The target is the addiction module antidote protein of the HigA family, from Alphaproteobacteria.

Target sequence: MLKSPITTDDLLPNPHPGAGFREDLFEAGDISIEETAAATGLSVNALNGFLDGTHRVDADFDLRFGRYFGFSKGFFLRLQNAYDLEEVQRAAGAEIDRIQPRVEHAA

Starting nanobody, numbered sequentially along the chain: DVQLVESGGGLVQAGGSLRVSCAASGRISSSGAMGWFRQAPGKEREFVAAITWTYGLTYYADSVKGRFTISRDSAKNTVYLQMNSLKPEDTAVYYCAAGRSAFGFSPSGRGGPDYWGQGTQVTVSS

Structure prediction before any mutation:
Amino acid sequence: MLKSPITTDDLLPNPHPGAGFREDLFEAGDISIEETAAATGLSVNALNGFLDGTHRVDADFDLRFGRYFGFSKGFFLRLQNAYDLEEVQRAAGAEIDRIQPRVEHAA
Amino acid sequence: DVQLVESGGGLVQAGGSLRVSCAASGRISSSGAMGWFRQAPGKEREFVAAITWTYGLTYYADSVKGRFTISRDSAKNTVYLQMNSLKPEDTAVYYCAAGRSAFGFSPSGRGGPDYWGQGTQVTVSS
Repeated sequence: MLKSPITTDDLLPNPHPGAGFREDLFEAGDISIEETAAATGLSVNALNGFLDGTHRVDADFDLRFGRYFGFSKGFFLRLQNAYDLEEVQRAAGAEIDRIQPRVEHAA
Repeated sequence: DVQLVESGGGLVQAGGSLRVSCAASGRISSSGAMGWFRQAPGKEREFVAAITWTYGLTYYADSVKGRFTISRDSAKNTVYLQMNSLKPEDTAVYYCAAGRSAFGFSPSGRGGPDYWGQGTQVTVSS
């Protein structure tokens, strides 16, 4: 572990939209990926990818998965957007911050 | 392990406001969430509000939406519930809770969140 509270880097890992749900869904023993796929119409590959952070949440996924588990429309899309913005900021934030905002011209 | 300590409960007149706090001792998972449940005498414990830890996305029960606001201070490892326009029906013990994901706060979540506080009493008098 590098270090910790001396700097602001890496205070928490960037959680992908499915982070933590594998443990919550399947450690109780009565919800399976196969059952979820059958009920939602999502593929097992999409569900595993969501849980592992390798499958991007789109609107179809959000509506199906969220409906089945009782989340409001768009909840997982908002998580995906927050994750994507943070990933780009971590990878290219210094370059992006050097972009000069466009100033309106006098008429 | 996470220990949760609620504070700020009390007696308030209907129409009034109250703010309860919950301090966590220990690390909240980056994928996790914190929130509040309540239980009135003789009733089942019910979800009130939750907030995801890293991004601050909020989620409310219909019965409190528009009147209650959940927020967090990640530097203090603390969540707050601002309760406005209180009604006698809001009288309950309010429990702070924390989980590894938002799933524990969903209506379909079995067993609820992983960690619970001991509760703080909120009493709304007519």

All structures and changes in binding described here are computed predictions, not measurements.

## Position 59 in CDR2

The nanobody's Y59 hydrogen-bonds to the backbone of the target's G70. What does Y to L at position 59 do?

Predicted affinity is higher, and this variant becomes the template for further substitutions. L59 gives up the hydrogen bond and nestles against the target's F71 and F75. Covering these greasy rings is probably worth more than the polar contact.

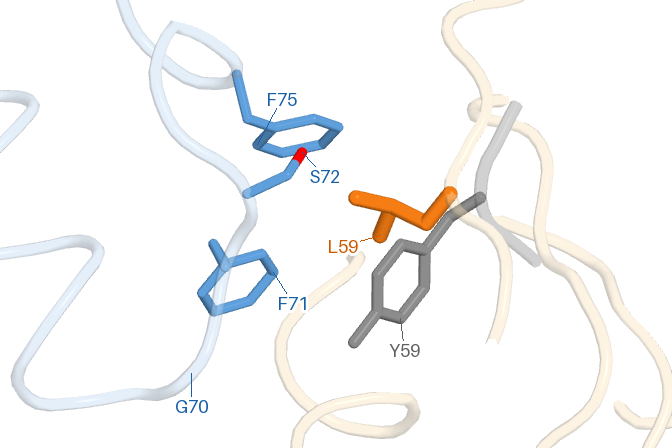
Y to L at position 59 near the target's G70, F71 and F75, with the old side chain gray, the new one orange and target residues blue. Only one of the repeated predictions is pictured each time, with dashes for its possible hydrogen bonds; the text goes by what most predictions agree on, which may be fewer bonds.

## Alanine at 59

With leucine resting on the target's F71 and F75, how does L to A at position 59 fare?

It scores below the template, so leucine stays. Alanine makes no lasting contact and seems too short to reach the rings.

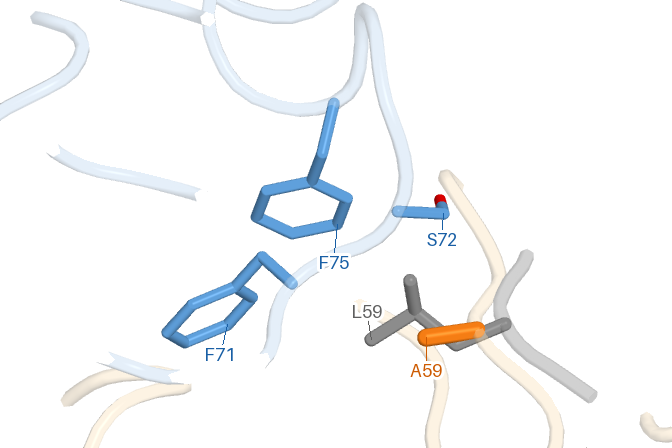
L to A at position 59, with the target's F71, S72 and F75.

## Position 108 in CDR3

The binder's S108 lies against the target's F69. Does S to E at position 108 matter?

The substitution is predicted to be neutral and is not kept. Glutamate leans on F69 too, and its charge finds no evident partner.

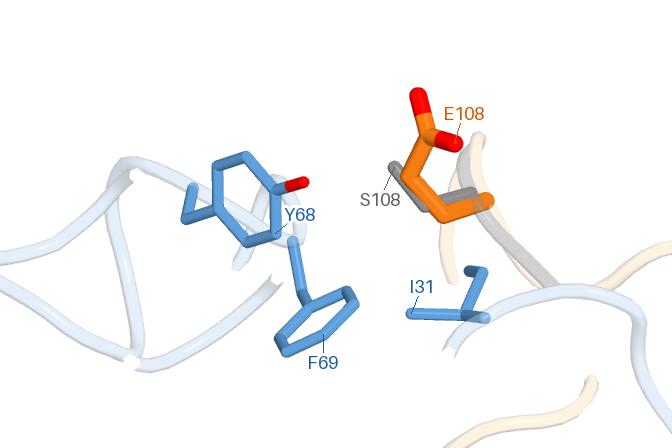
S to E at position 108, beside the target's I31, Y68 and F69.

## Position 55 in CDR2

The binder's Y55 hydrogen-bonds to the target's N14 and touches P15 and A82. What follows from Y to G at position 55?

This is predicted to weaken binding, and tyrosine remains. Glycine only grazes A82, and the binder's T52 also loses the target's F75. The ring probably both covers the target and steadies its own loop.

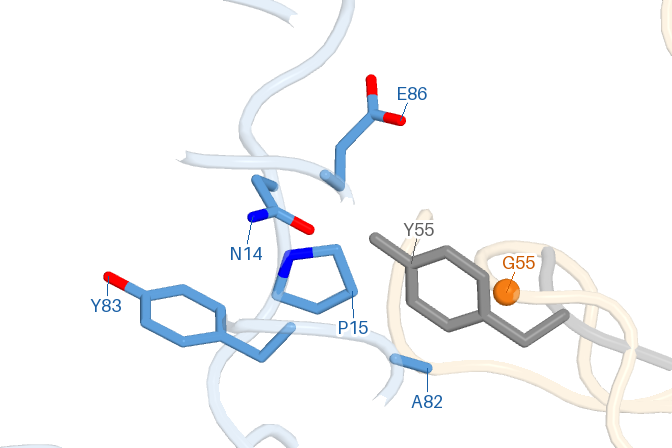
Y to G at position 55, with the target's N14, P15 and A82.

## Position 107 in CDR3

The binder's P107 sits against the target's G70. What about P to E at position 107?

The variant scores above the template and replaces it. Glutamate hardly meets G70, which the binder's S106 now touches, while its S30 and S108 lose contact with the target's P15 and F69, respectively. These shifts do not explain the gain, though removing proline may let the loop settle differently.

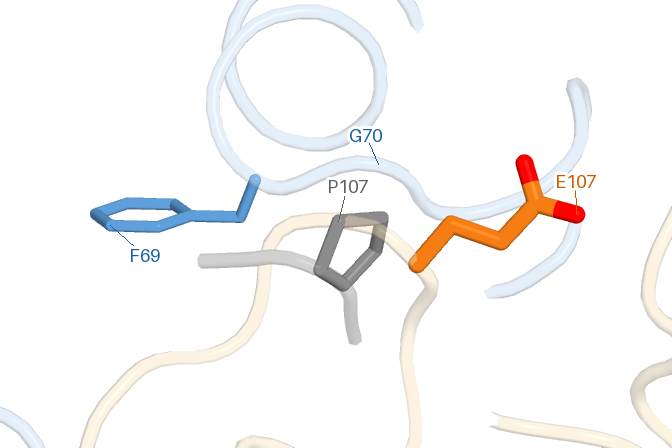
P to E at position 107, next to the target's F69 and G70.

## Positions 106 and 110

In CDR3, S106 hydrogen-bonds to the target's F69 backbone and touches G70, while R110 forms a salt bridge with the target's D30. How do S to T at position 106 and R to I at position 110 work together?

The pair is predicted to be beneficial, and both enter the template. T106 keeps serine's contacts and adds F71, while I110 trades the salt bridge for F69. Extra nonpolar contact may outweigh an exposed ion pair, but neither substitution can be credited alone.

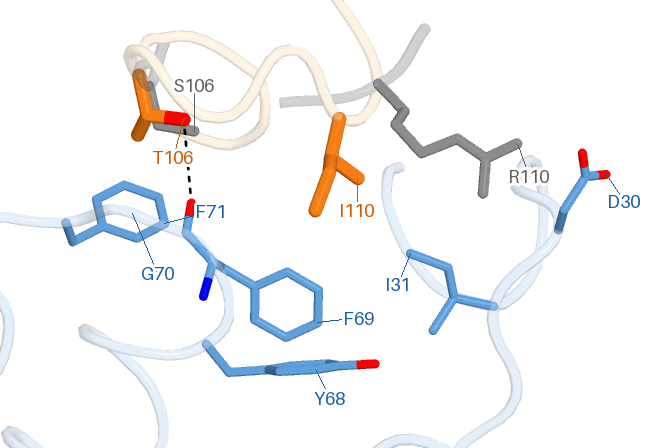
S to T at position 106 and R to I at position 110, with the target's D30, F69, G70 and F71.

## Position 52 in CDR2

The binder's T52 touches the target's F75. What is the effect of T to L at position 52?

Predicted affinity is lower, so threonine is retained. Leucine reaches L79 as well as F75, so the contacts alone do not account for the drop. The larger side chain may fit poorly here.

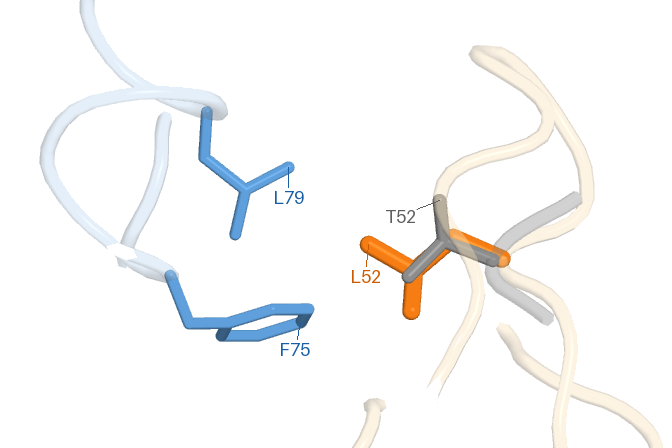
T to L at position 52, by the target's F75 and L79.

## Position 102 in CDR3

The binder's A102 rests on the target's F71 and F75. How does A to L at position 102 compare?

It scores far below the template and is dropped. Leucine adds F21, and the binder's Y55 and L57 pick up the target's E86 and F75, but its S108 loses a hydrogen bond to the F69 backbone. Leucine may be too long for this aromatic cluster, displacing the loop.

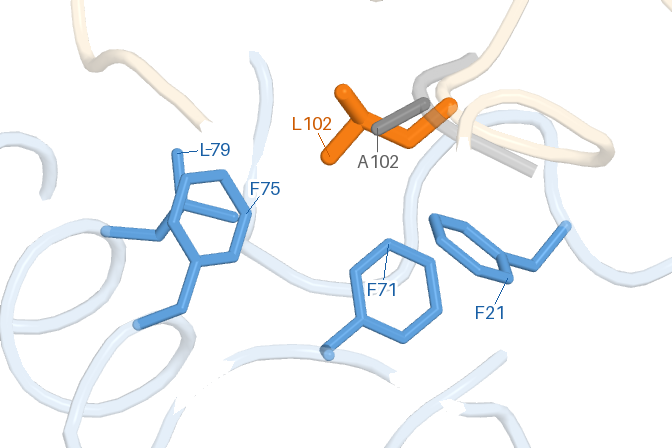
A to L at position 102, among the target's F21, F71 and F75.

## Positions 59, 101 and 106

The binder's L59 covers the target's F71 and F75, S101 touches G20 and F21 and hydrogen-bonds to D24, and T106 bonds to the F69 backbone. What comes of L to D at position 59, S to N at position 101 and T to P at position 106?

Together they are predicted to weaken binding greatly, and none is kept. D59 leaves the rings to hydrogen-bond with S72. N101 still bonds to D24, but loses G20 and the backbone bond to D24. P106 and the binder's S108 no longer bond to F69. Any of these losses could contribute.

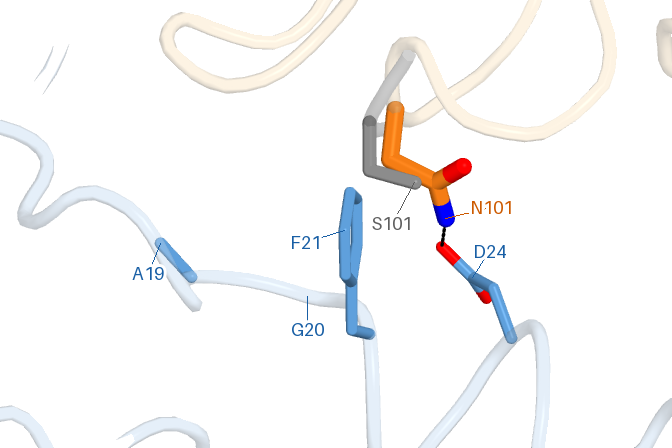
S to N at position 101, with the target's G20, F21 and D24.

## Positions 102, 103 and 112

In CDR3, A102 meets the target's F71 and F75, F103 contacts F21, D24, L25 and F69, and G112 has no stable contact. What happens with A to V at position 102, F to V at position 103 and G to K at position 112?

Predicted affinity rises, making this the new template. V102 adds F21, V103 keeps its neighbors except F69, and K112 makes no lasting contact. The binder's S31 and S101 lose the target's A19 and F21, respectively. Valine may fit where leucine seemed too long at 102, perhaps helped by the smaller residue at 103, though the individual effects are unresolved.

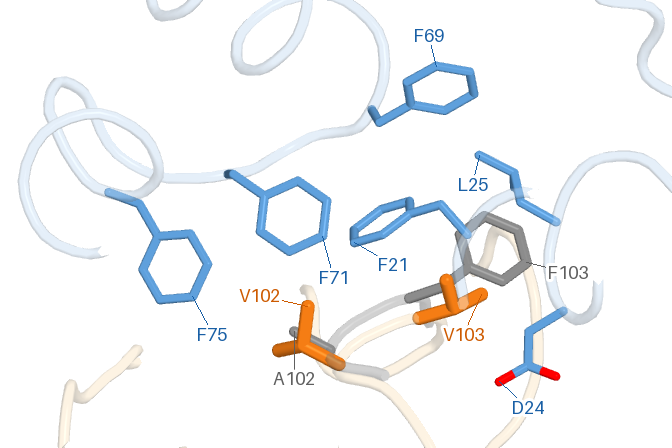
A to V at position 102 and F to V at position 103, with the target's F21, D24, L25, F69, F71 and F75.

## Position 57 in CDR2

The binder's L57 lies along the target's R78 and L79. Does L to F at position 57 change anything?

The variant scores about level with the template, which keeps leucine. Phenylalanine extends to A82 as well, but either hydrophobic side chain appears to serve.

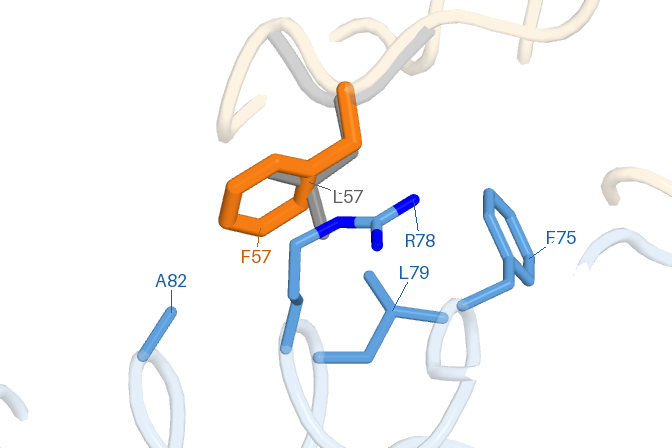
L to F at position 57, near the target's R78, L79 and A82.

## Positions 100 and 101

In CDR3, R100 forms a salt bridge with the target's D24, while S101 hydrogen-bonds to it and touches G20. What do R to E at position 100 and S to Q at position 101 bring?

They are predicted to be strongly deleterious and are discarded. E100 loses touch with the target, and Q101 meets G20 and D24 without a hydrogen bond. Losing these polar links while bringing negative charge near D24 likely explains the drop.

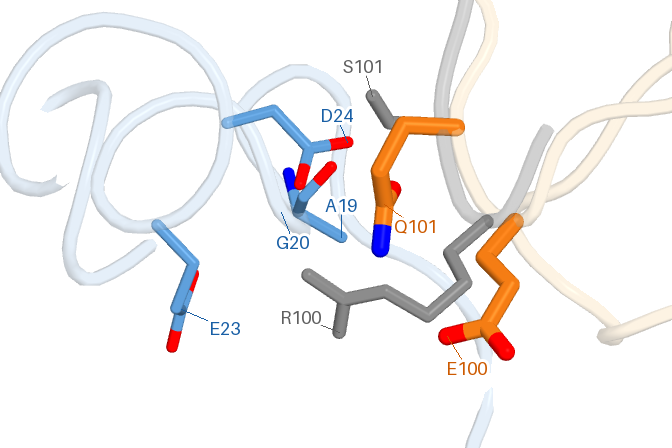
R to E at position 100 and S to Q at position 101, with the target's G20, E23 and D24.

## Positions 101 and 110

The binder's S101 bonds to the target's D24, and I110 touches F69. How do S to Y at position 101 and I to M at position 110 fare?

Predicted affinity falls, and the template stands. Y101 spreads over A19, G20 and D24 without the hydrogen bond, while M110 stays on F69. Amid other shifts, the binder's V102 loses the target's F71. The missing bond is a plausible cause, though methionine may contribute.

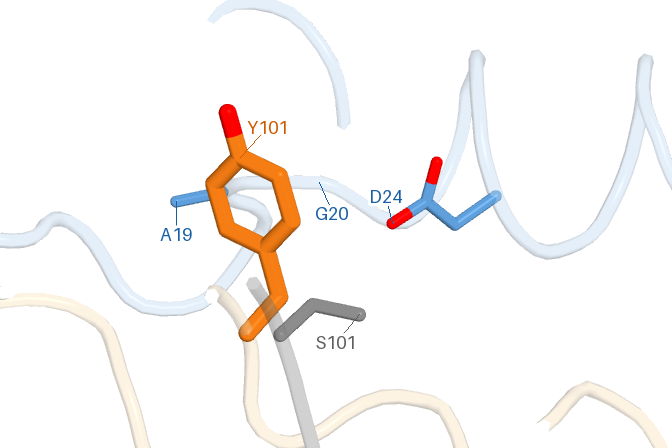
S to Y at position 101, beside the target's A19, G20 and D24.

## Positions 31 and 110

S31 in CDR1 only brushes the target's P15 and A19, and the binder's I110 rests on F69. What about S to R at position 31 with I to M at position 110?

This variant scores below the template and is set aside. R31 lies against A19 and G20, and M110 adds the target's I31. The added contacts leave the decline unexplained.

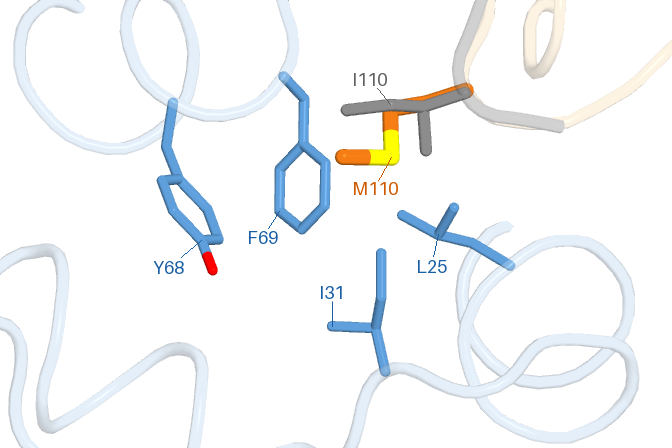
I to M at position 110, with the target's I31 and F69.

## Positions 30, 55 and 59

The binder's S30 hydrogen-bonds to the target's P13 backbone, Y55 bonds to N14 and touches P15, A82 and Y83, and L59 covers F71 and F75. What results from S to I at position 30, Y to R at position 55 and L to I at position 59?

The combination is predicted to weaken binding and is not adopted. I30 exchanges its hydrogen bond for contact with L12, P13 and P15. R55 keeps N14 and A82 and reaches E86, but leaves P15 and Y83. I59 touches the same rings as leucine, so the losses at 30 and 55 are the more visible suspects.

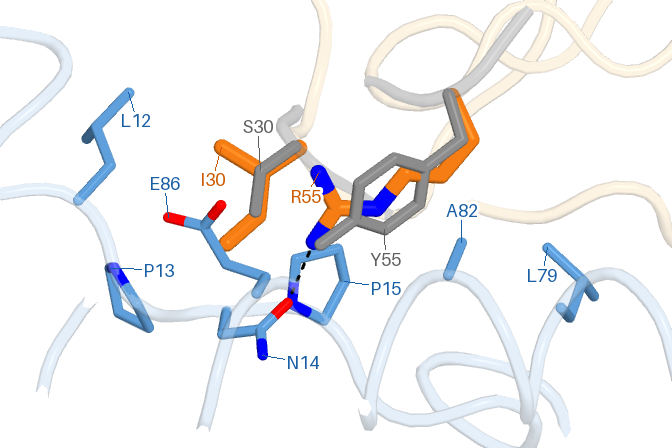
S to I at position 30 and Y to R at position 55, with the target's P13, N14, P15, A82 and E86.

## Positions 55, 57 and 101

The binder's Y55 and S101 hydrogen-bond to the target's N14 and D24, respectively, and L57 touches R78 and L79. How do Y to F at position 55, L to D at position 57 and S to T at position 101 compare?

Predicted affinity is lower, leaving the template unchanged. F55, lacking a hydroxyl, loses the N14 bond. D57 gains a salt bridge with R78 but puts charge against L79, while T101 preserves the D24 bond. The salt bridge may not repay the lost bond and hydrophobic cover.

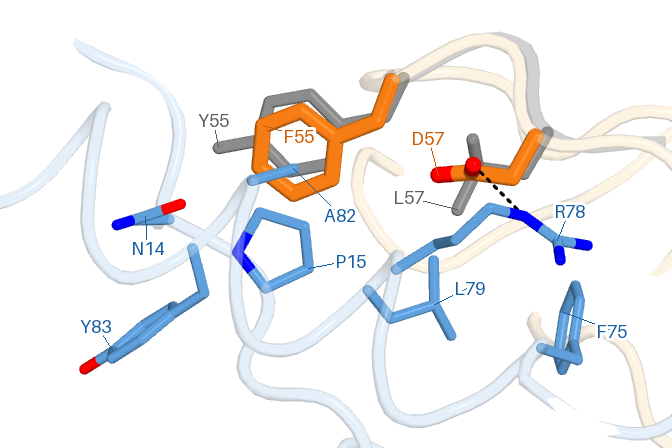
Y to F at position 55 and L to D at position 57, with the target's N14, R78 and L79.

## What this target wants

The best design scores far above the start, with a confidently predicted interface. It carries L59, V102, V103, T106, E107, I110 and K112.

Final sequence: DVQLVESGGGLVQAGGSLRVSCAASGRISSSGAMGWFRQAPGKEREFVAAITWTYGLTLYADSVKGRFTISRDSAKNTVYLQMNSLKPEDTAVYYCAAGRSVVGFTESGIGKPDYWGQGTQVTVSS

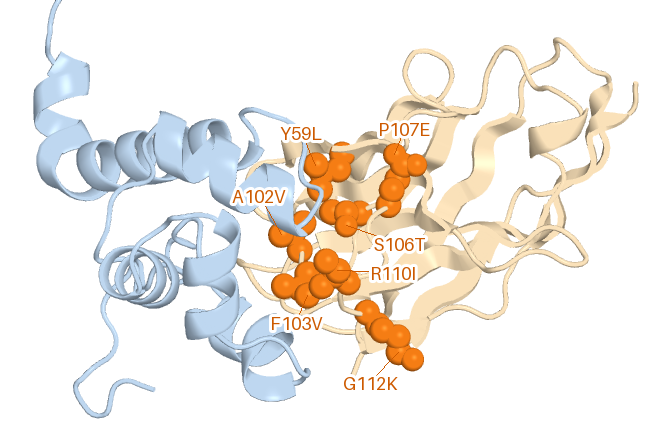
The final complex, with the target pale blue, the binder pale orange and side chains that differ from the start as orange spheres.

The predictions favor modestly sized hydrophobic side chains on the target's aromatic patch of F21, F69, F71 and F75. Leucine suits binder position 59, while valines at 102 and 103, threonine at 106 and isoleucine at 110 were beneficial in combinations. Position 57 accepts leucine or phenylalanine. Glutamate is preferred to proline at 107, for unclear reasons.

Around that patch, the predictions favor keeping the polar anchors: the binder's R100 and S101 on the target's D24, Y55 on N14, and the hydrogen bonds from S30 and S108 to the P13 and F69 backbones.

They argue against leucine at 52 or 102, stripping back the side chain at 55 or 59, and probably acidic residues at 57, 59 or 100. Touching more of the target does not by itself raise predicted affinity.